# Designing an antibody against a YlxR domain-containing protein

The target is a YlxR domain-containing protein from Humidesulfovibrio mexicanus, possibly just one domain of it.

Target sequence: MTTAELATGPVRMCCICRQRRAKAELLRHVRAATGEGFVPDPRGIMPGRGLYVCDQGECRERFLRYGDRRKKR

The binder is an antibody Fv with a heavy chain (HC) and a light chain (LC), each numbered sequentially.

Starting sequences: VH: QVQLVQSGAEVKKPGSSVKVSCKASGYTFTGSEYNWVRQAPGQGLEWMGWIIPFIDVPYYNPKFKGRVTITADKSTSTAYMELSSLRSEDTAVYYCARVRFNGNYVYWGQGTTVTVSS VL: DIVMTQSPDSLAVSLGERATINCRSSQSVVYSDGNNALEWYQQKPGQPPKLLIYKASNRASGVPDRFSGSGSGTDFTLTISSLQAEDVAVYYCFHLYSEPYTFGGGTKVEIK

Backbone model:
């Protein structure tokens, strides 16, 4: 892995804090096949629209609660 | 530079346990998944399980259920695999493999030879 | 468990000739968007494995274009279009569709 690949790699936004980060620093999630909740997709290979979450503990924790609120709807 | 350095070779008696370490450098530790794969002498590759340190959740091959524990220590950027109740058939080279999130970059450690003999 | 069956177990091919390795999964490993959760690994003697192909047909970085992957669903092929001396290795298919992930039994490729 070269430094240039790291610098020019794709960028995504954390769905919680809205900060843009290198895609490799974000854990992708997709909606579960049941339609409820989210599953982690670290390889980025599962179909569907992805939600990316950064490694900040607050964002991870908020994301888990975000999924719960959407489930209640 | 991306590196995965595993702990050294071990000779163990049946019934004991072994804990293999895999120290990562070069990228943020929590931006990868870590897989454990073993290979008995002259045999093929066998997936043992993985961990996503980001969420601190391990996943295990049911074949090893009850005997394998996979952990990660974020403070030392190290993944661990512990195999208990060792038998002679657990003699193998044990590999860790690091896969960066959302990519196809797979990095392998050098392997750790574990020999189980009386 | 999804069982990955490779054929042949071994093959000998003359330098510059084509080598073909087959892999069959006991269940489909293709997602609804057409992406296959299927990888090919190369392992040379005394070395850890190396990723060659991901998503059934995409070459990993630094992999020569003589390596190609094809197939979908349950039947997959790794082709080495012109075998080189450095291609002597064991080749494994590997699925990551659902846990547990499993490797094929391997195909040993030798120079004839």
């Amino acid at each position: 892995m070269t430094t240039a690949e790291l610098a020019t790699g794709p960028v995504r936004m954390c769905c919680i804090c809205r900060q843009r980060r290198a895609k490799a620093e974000l854990l992708r999630h997709v909606r579960a096949a049941t339609g409820e909740g989210f599953v982690p997709d670290p390889r980025g290979i599962m179909p569907g629209r992805g939600l990316y979450v950064c490694d900040q503990g607050e964002c991870r924790e908020r994301f888990l609660r975000y999924g719960d609120r959407r489930k209640k709807r | 530079q991306v590196q995965l350095v595993q702990s050294g070779a071990e000779v163990k008696k049946p019934g004991s346990s072994v804990k293999v370490s895999c120290k990562a450098s070069g990228y943020t530790f929590t931006g990868s998944e870590y897989n454990w794969v073993r290979q008995a002498p002259g045999q093929g590759l066998e997936w043992m399980g993985w961990i996503i340190p980001f969420i601190d959740v391990p996943y295990y091959n049911p074949k090893f259920k009850g005997r394998v524990t996979i952990t990660a220590d974020k403070s030392t950027s190290t993944a661990y695999m512990e195999l208990s109740s060792l038998r002679s058939e657990d003699t193998a080279v044990y590999y860790c493999a690091r896969v960066r999130f959302n990519g196809n970059y797979v990095y392998w450690g050098q392997g750790t030879t574990v020999t189980v003999s009386s | 468990d999804i069982v990955m069956t490779q054929s042949p177990d071994s093959l000998a091919v003359s330098l510059g000739e084509r080598a073909t390795i087959n892999c069959r999964s006991s269940q489909s490993v293709v997602y609804s968007d057409g992406n296959n959760a299927l990888e090919w690994y190369q392992q040379k003697p005394g070395q850890p494995p190396k990723l060659l192909i991901y998503k059934a047909s995409n070459r990993a970085s630094g992999v020569p274009d003589r390596f190609s992957g094809s197939g979908s669903g349950t039947d997959f092929t790794l082709t080495i279009s012109s075998l080189q001396a450095e291609d002597v290795a064991v080749y494994y298919c590997f699925h990551l569709y659902s846990e547990p992930y499993t490797f094929g039994g391997g195909t040993k490729v030798e120079i004839k």

The site on the target includes a nonpolar patch formed by L27, P40 and P42, and a loop that continues through R43, I45, M46 and P47. It also takes in the helical residues K23, A24, E25 and R60 and the loop residues C54 and D55.

All structures and binding effects here are computed, not measured. Each design is compared with its parent, the best design so far.

## 1. LC S61R

Is LC S61R worth synthesizing for tighter binding?

Prediction: Probably not; modelled binding looks unchanged. LC S61, in CDR-L2, has no steady target contact, while arginine forms a salt bridge with target E5. Competition from water may leave this charge pair worth little. The parent stays.

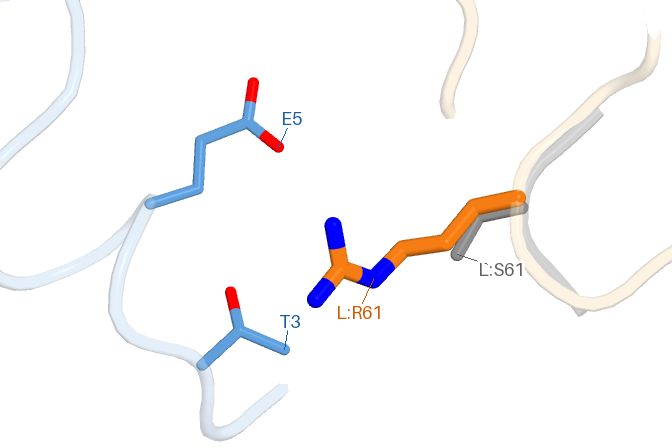
LC S61R near target T3 and E5, with the old side chain gray, the new one orange and target residues blue. Here and below, any dashes link polar atoms that lie close in one sampled model; the text goes by what most predictions agree on, which may be fewer bonds.

## 2. HC I55L

Is binding lost with HC I55L?

Prediction: No, it is expected to be preserved. Both isomers lie against target L27 and P40 from CDR-H2, although a backbone hydrogen bond to target R60 disappears with leucine. Similar nonpolar coverage may be enough here. Isoleucine is kept.

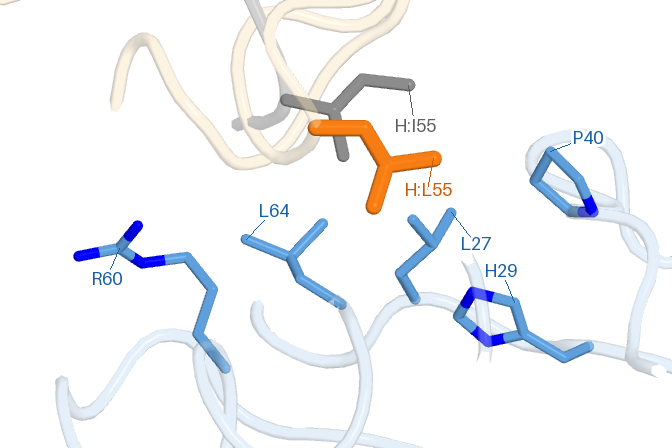
HC I55L with target L27, H29, P40, R60 and L64.

## 3. HC G31F

Does the HC G31F design bind less or more avidly than its parent?

Prediction: More avidly, in the model. Glycine at this CDR-H1 position only grazes target A24, whereas phenylalanine rests against target E25 and D55. Even acidic residues offer carbon surface, and the ring plausibly covers some that glycine cannot reach. This design becomes the parent.

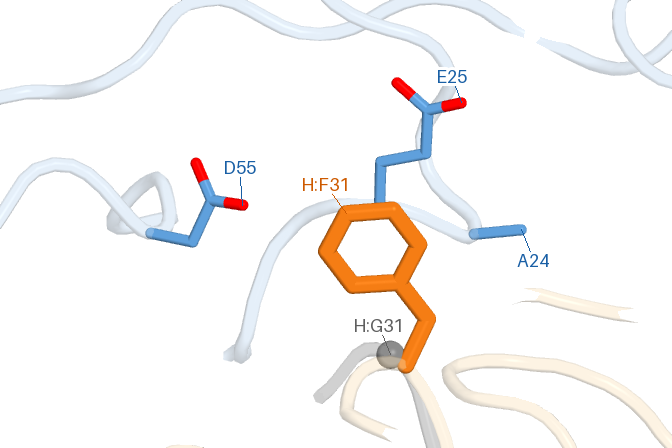
HC G31F with target A24, E25 and D55.

## 4. HC F54M

Is HC F54M deleterious to binding?

Prediction: No, it is computed to be advantageous. The CDR-H2 phenylalanine touches target L27, C54 and D55, while methionine keeps only D55, so the contacts alone do not explain the gain. A flexible chain may fit with less strain than a rigid ring. The parent now carries HC G31F+F54M.

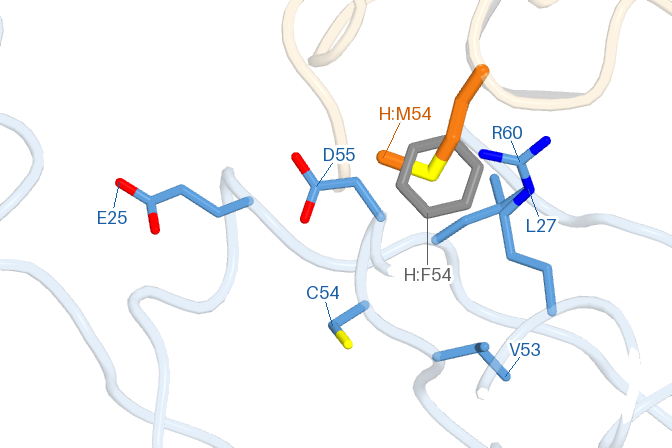
HC F54M with target L27, C54, D55 and their neighbours.

## 5. HC I52E

If the goal is tighter binding, is HC I52E worth making?

Prediction: No, it is predicted to bind far worse. HC I52, in CDR-H2, covers target L27, P40 and P42. Glutamate retains only L27, which HC M54 now also touches. The likely cost is losing contact with the prolines while placing a charge against nonpolar surface. The mutation is dropped.

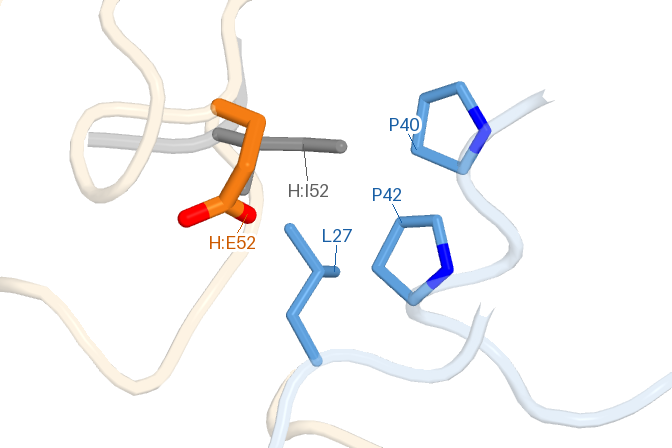
HC I52E with target L27, P40 and P42.

## 6. HC G26P

Does HC G26P cost any binding?

Prediction: No, computed binding holds. Neither residue at this CDR-H1 position steadily touches the target. Proline restricts the backbone, and HC M54 gains contact with target L27, but no net benefit follows. Glycine stays.

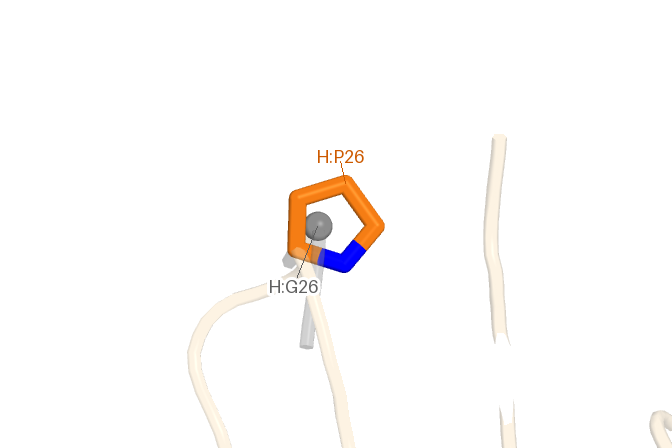
HC G26P, with no target residue close enough to be drawn.

## 7. LC Y31F

Does LC Y31F make the antibody bind less or more tightly?

Prediction: About equally tightly, as modelled. Either ring in CDR-L1 lies along target I45, M46 and P47, which suggests that the tyrosine hydroxyl contributes little. The parent keeps tyrosine.

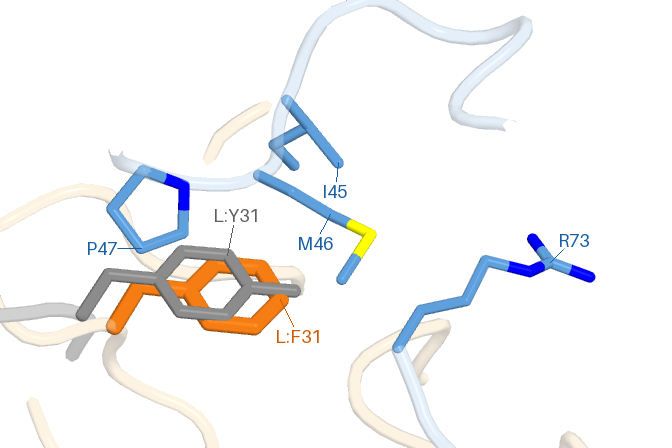
LC Y31F with target I45, M46, P47 and R73.

## 8. LC L96Y

Is LC L96Y harmful to binding?

Prediction: No, it is expected to be neutral. Leucine in CDR-L3 contacts target R43. Tyrosine keeps that contact and reaches target I45, as does LC N35. The added contacts bring no evident gain, and leucine stays.

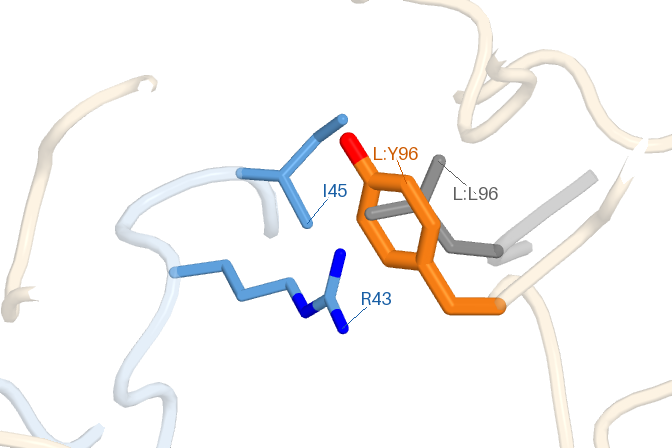
LC L96Y with target R43 and I45.

## 9. HC N102Q

Would HC N102Q be worth synthesizing to improve affinity?

Prediction: Probably not; predicted affinity is about the same. HC N102, in CDR-H3, leans on target K23 and hydrogen-bonds to the backbone of target K23 and L26. The longer glutamine loses the L26 bond but keeps the K23 interactions and a backbone-to-backbone bond with target P42. Either amide seems adequate, and asparagine remains.

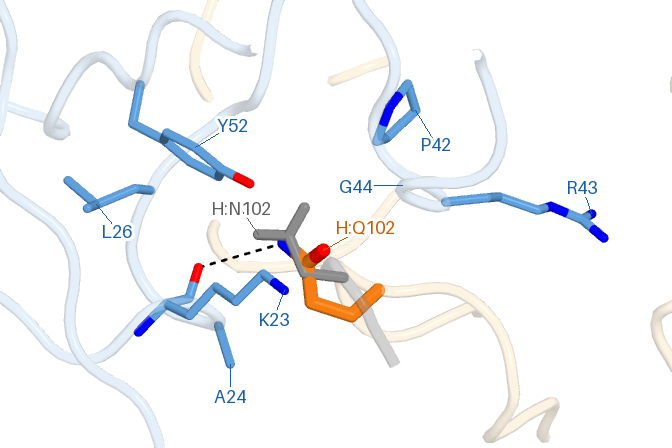
HC N102Q with target K23, L26, P42 and their neighbours.

## 10. HC M54Y

Is binding lost with HC M54Y?

Prediction: Yes, modelled binding declines. Methionine touches only target D55. Tyrosine meets target L27, C54, D55 and R60, hydrogen-bonds to the C54 backbone, and bonds to R60 through its own backbone.

These richer contacts do not explain the decline. Since phenylalanine also trails methionine here, an aromatic ring may carry a cost in strain or in displacing water from polar groups. Methionine is retained.

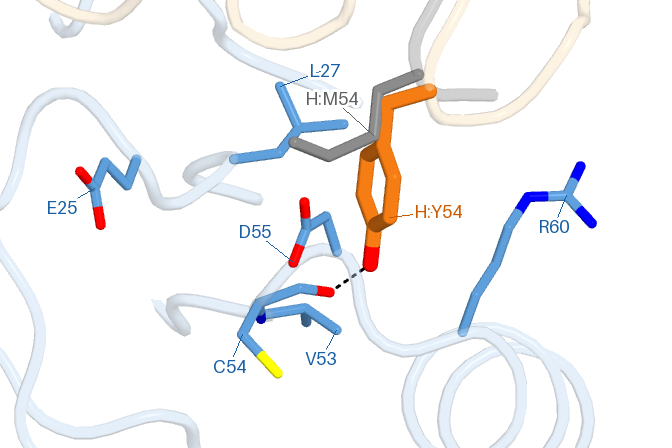
HC M54Y with target L27, C54, D55, R60 and their neighbours.

## 11. HC Y105W

Does the HC Y105W design bind less or more avidly than the parent?

Prediction: About as avidly, by computation. Neither aromatic residue at this CDR-H3 position makes lasting contact with the target, so the larger ring presumably has nothing extra to cover. The parent is unchanged.

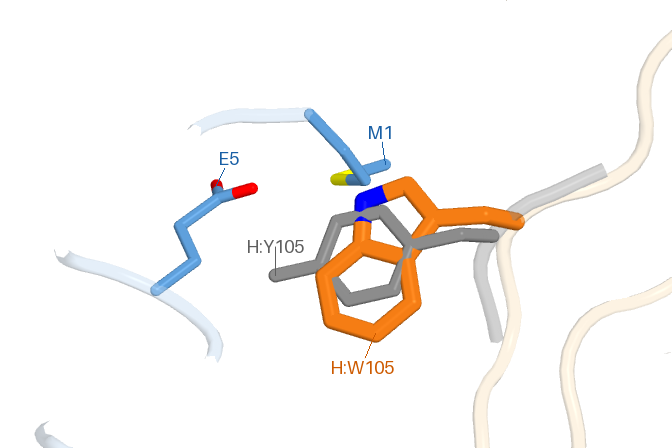
HC Y105W with target M1 and E5.

## 12. LC Y31D

Is LC Y31D deleterious to binding?

Prediction: Yes, the predicted loss is large. Tyrosine spans target I45, M46 and P47, while aspartate reaches only P47. LC K55 also loses contact with target I45, although LC D33 gains a hydrogen bond to the backbone of target G48.

Because phenylalanine is tolerated here, this nonpolar stretch probably needs a broad ring that a short, charged side chain cannot replace. Tyrosine stays.

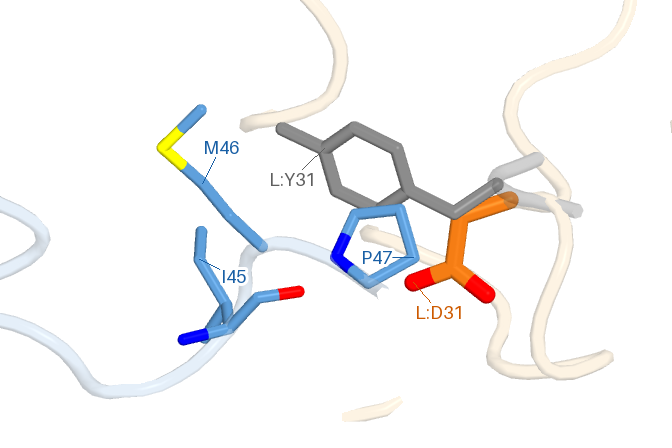
LC Y31D with target I45, M46 and P47.

## 13. HC E33M

Is HC E33M worth making for tighter binding?

Prediction: Yes, likely so; computed binding improves. Glutamate in CDR-H1 sits against target P42 and R43 and forms a salt bridge with R43. Methionine touches both without the bridge, and HC W50 loses its contact with target P42.

Burying a carboxylate may cost more than the bridge repays, especially as LC E39 already pairs with target R43. Methionine suits the proline ring and the carbon chain of arginine. The mutation joins the parent.

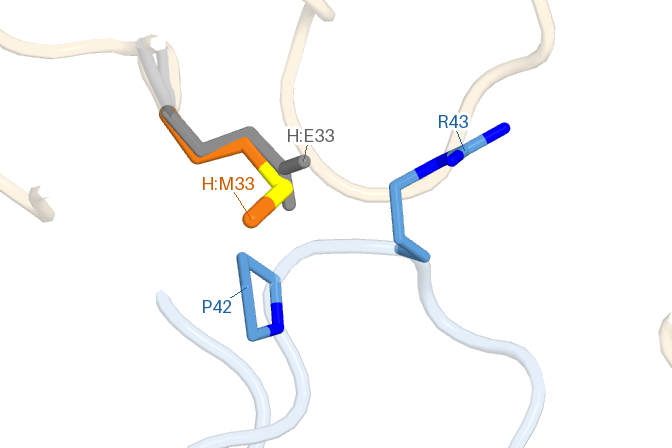
HC E33M with target P42 and R43.

## 14. LC L96F

Does binding fall with LC L96F?

Prediction: No, it is preserved in the model. Like tyrosine, phenylalanine keeps the contact with target R43 and adds target I45, which LC N35 also reaches. However, target R43 loses its contact with HC M33 and its salt bridge with LC E39. Gains and losses may cancel, and leucine is kept.

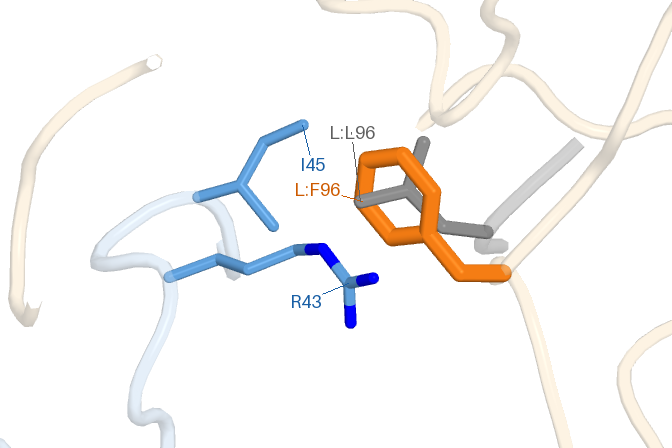
LC L96F with target R43 and I45.

## 15. LC A37Y

Does LC A37Y leave the antibody binding less or more avidly?

Prediction: Less avidly, as modelled. Alanine in CDR-L1 only brushes target I45. Tyrosine presses against that residue and hydrogen-bonds to its backbone, but LC Y31 loses its own contact with it. The new ring may crowd a better-placed neighbour. The mutation is not carried forward.

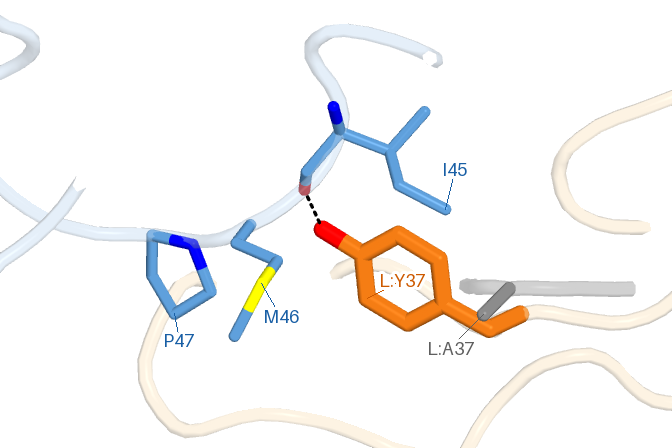
LC A37Y with target I45, M46 and P47.

## The resulting design

The best design carries HC G31F+E33M+F54M. It is predicted to bind far better than the starting antibody, and its interface is modelled with confidence.

Final sequences: VH: QVQLVQSGAEVKKPGSSVKVSCKASGYTFTFSMYNWVRQAPGQGLEWMGWIIPMIDVPYYNPKFKGRVTITADKSTSTAYMELSSLRSEDTAVYYCARVRFNGNYVYWGQGTTVTVSS VL: DIVMTQSPDSLAVSLGERATINCRSSQSVVYSDGNNALEWYQQKPGQPPKLLIYKASNRASGVPDRFSGSGSGTDFTLTISSLQAEDVAVYYCFHLYSEPYTFGGGTKVEIK

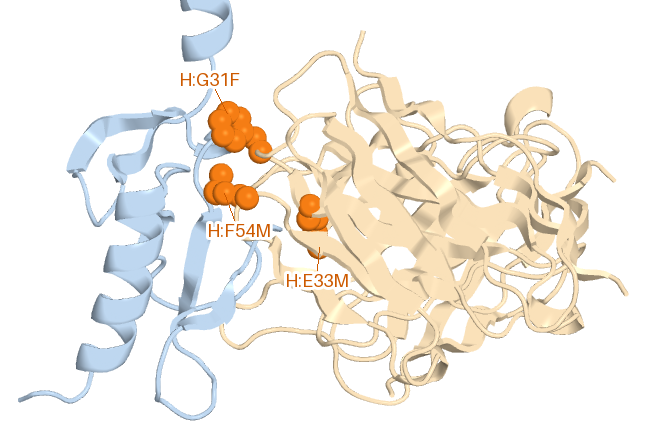
The final complex, with the target pale blue, the binder pale orange and the side chains of HC G31F+E33M+F54M as orange spheres.

## What this target wants from a binder

The predictions favor nonpolar coverage of two surfaces. The target's L27, P40 and P42 patch takes a hydrophobic side chain at HC 52, supported by isoleucine or leucine at HC 55 and by HC F101, which is untested. Target I45, M46 and P47 take an aromatic ring at LC 31, either tyrosine or phenylalanine.

Around these, the predictions favor phenylalanine at HC 31 against target E25 and D55, flexible methionine at HC 54 beside target D55, and methionine over glutamate at HC 33 against target P42 and R43. LC E39 supplies a countercharge for target R43, and either amide at HC 102 can bond to the target backbone.

The main things to avoid are acidic replacements at HC 52 and LC 31, which give the largest predicted losses, followed by aromatic rings at HC 54 and a bulky tyrosine at LC 37. Extra contacts alone are a poor guide: a salt bridge from LC 61 and larger rings at LC 96 leave predicted binding about where it is.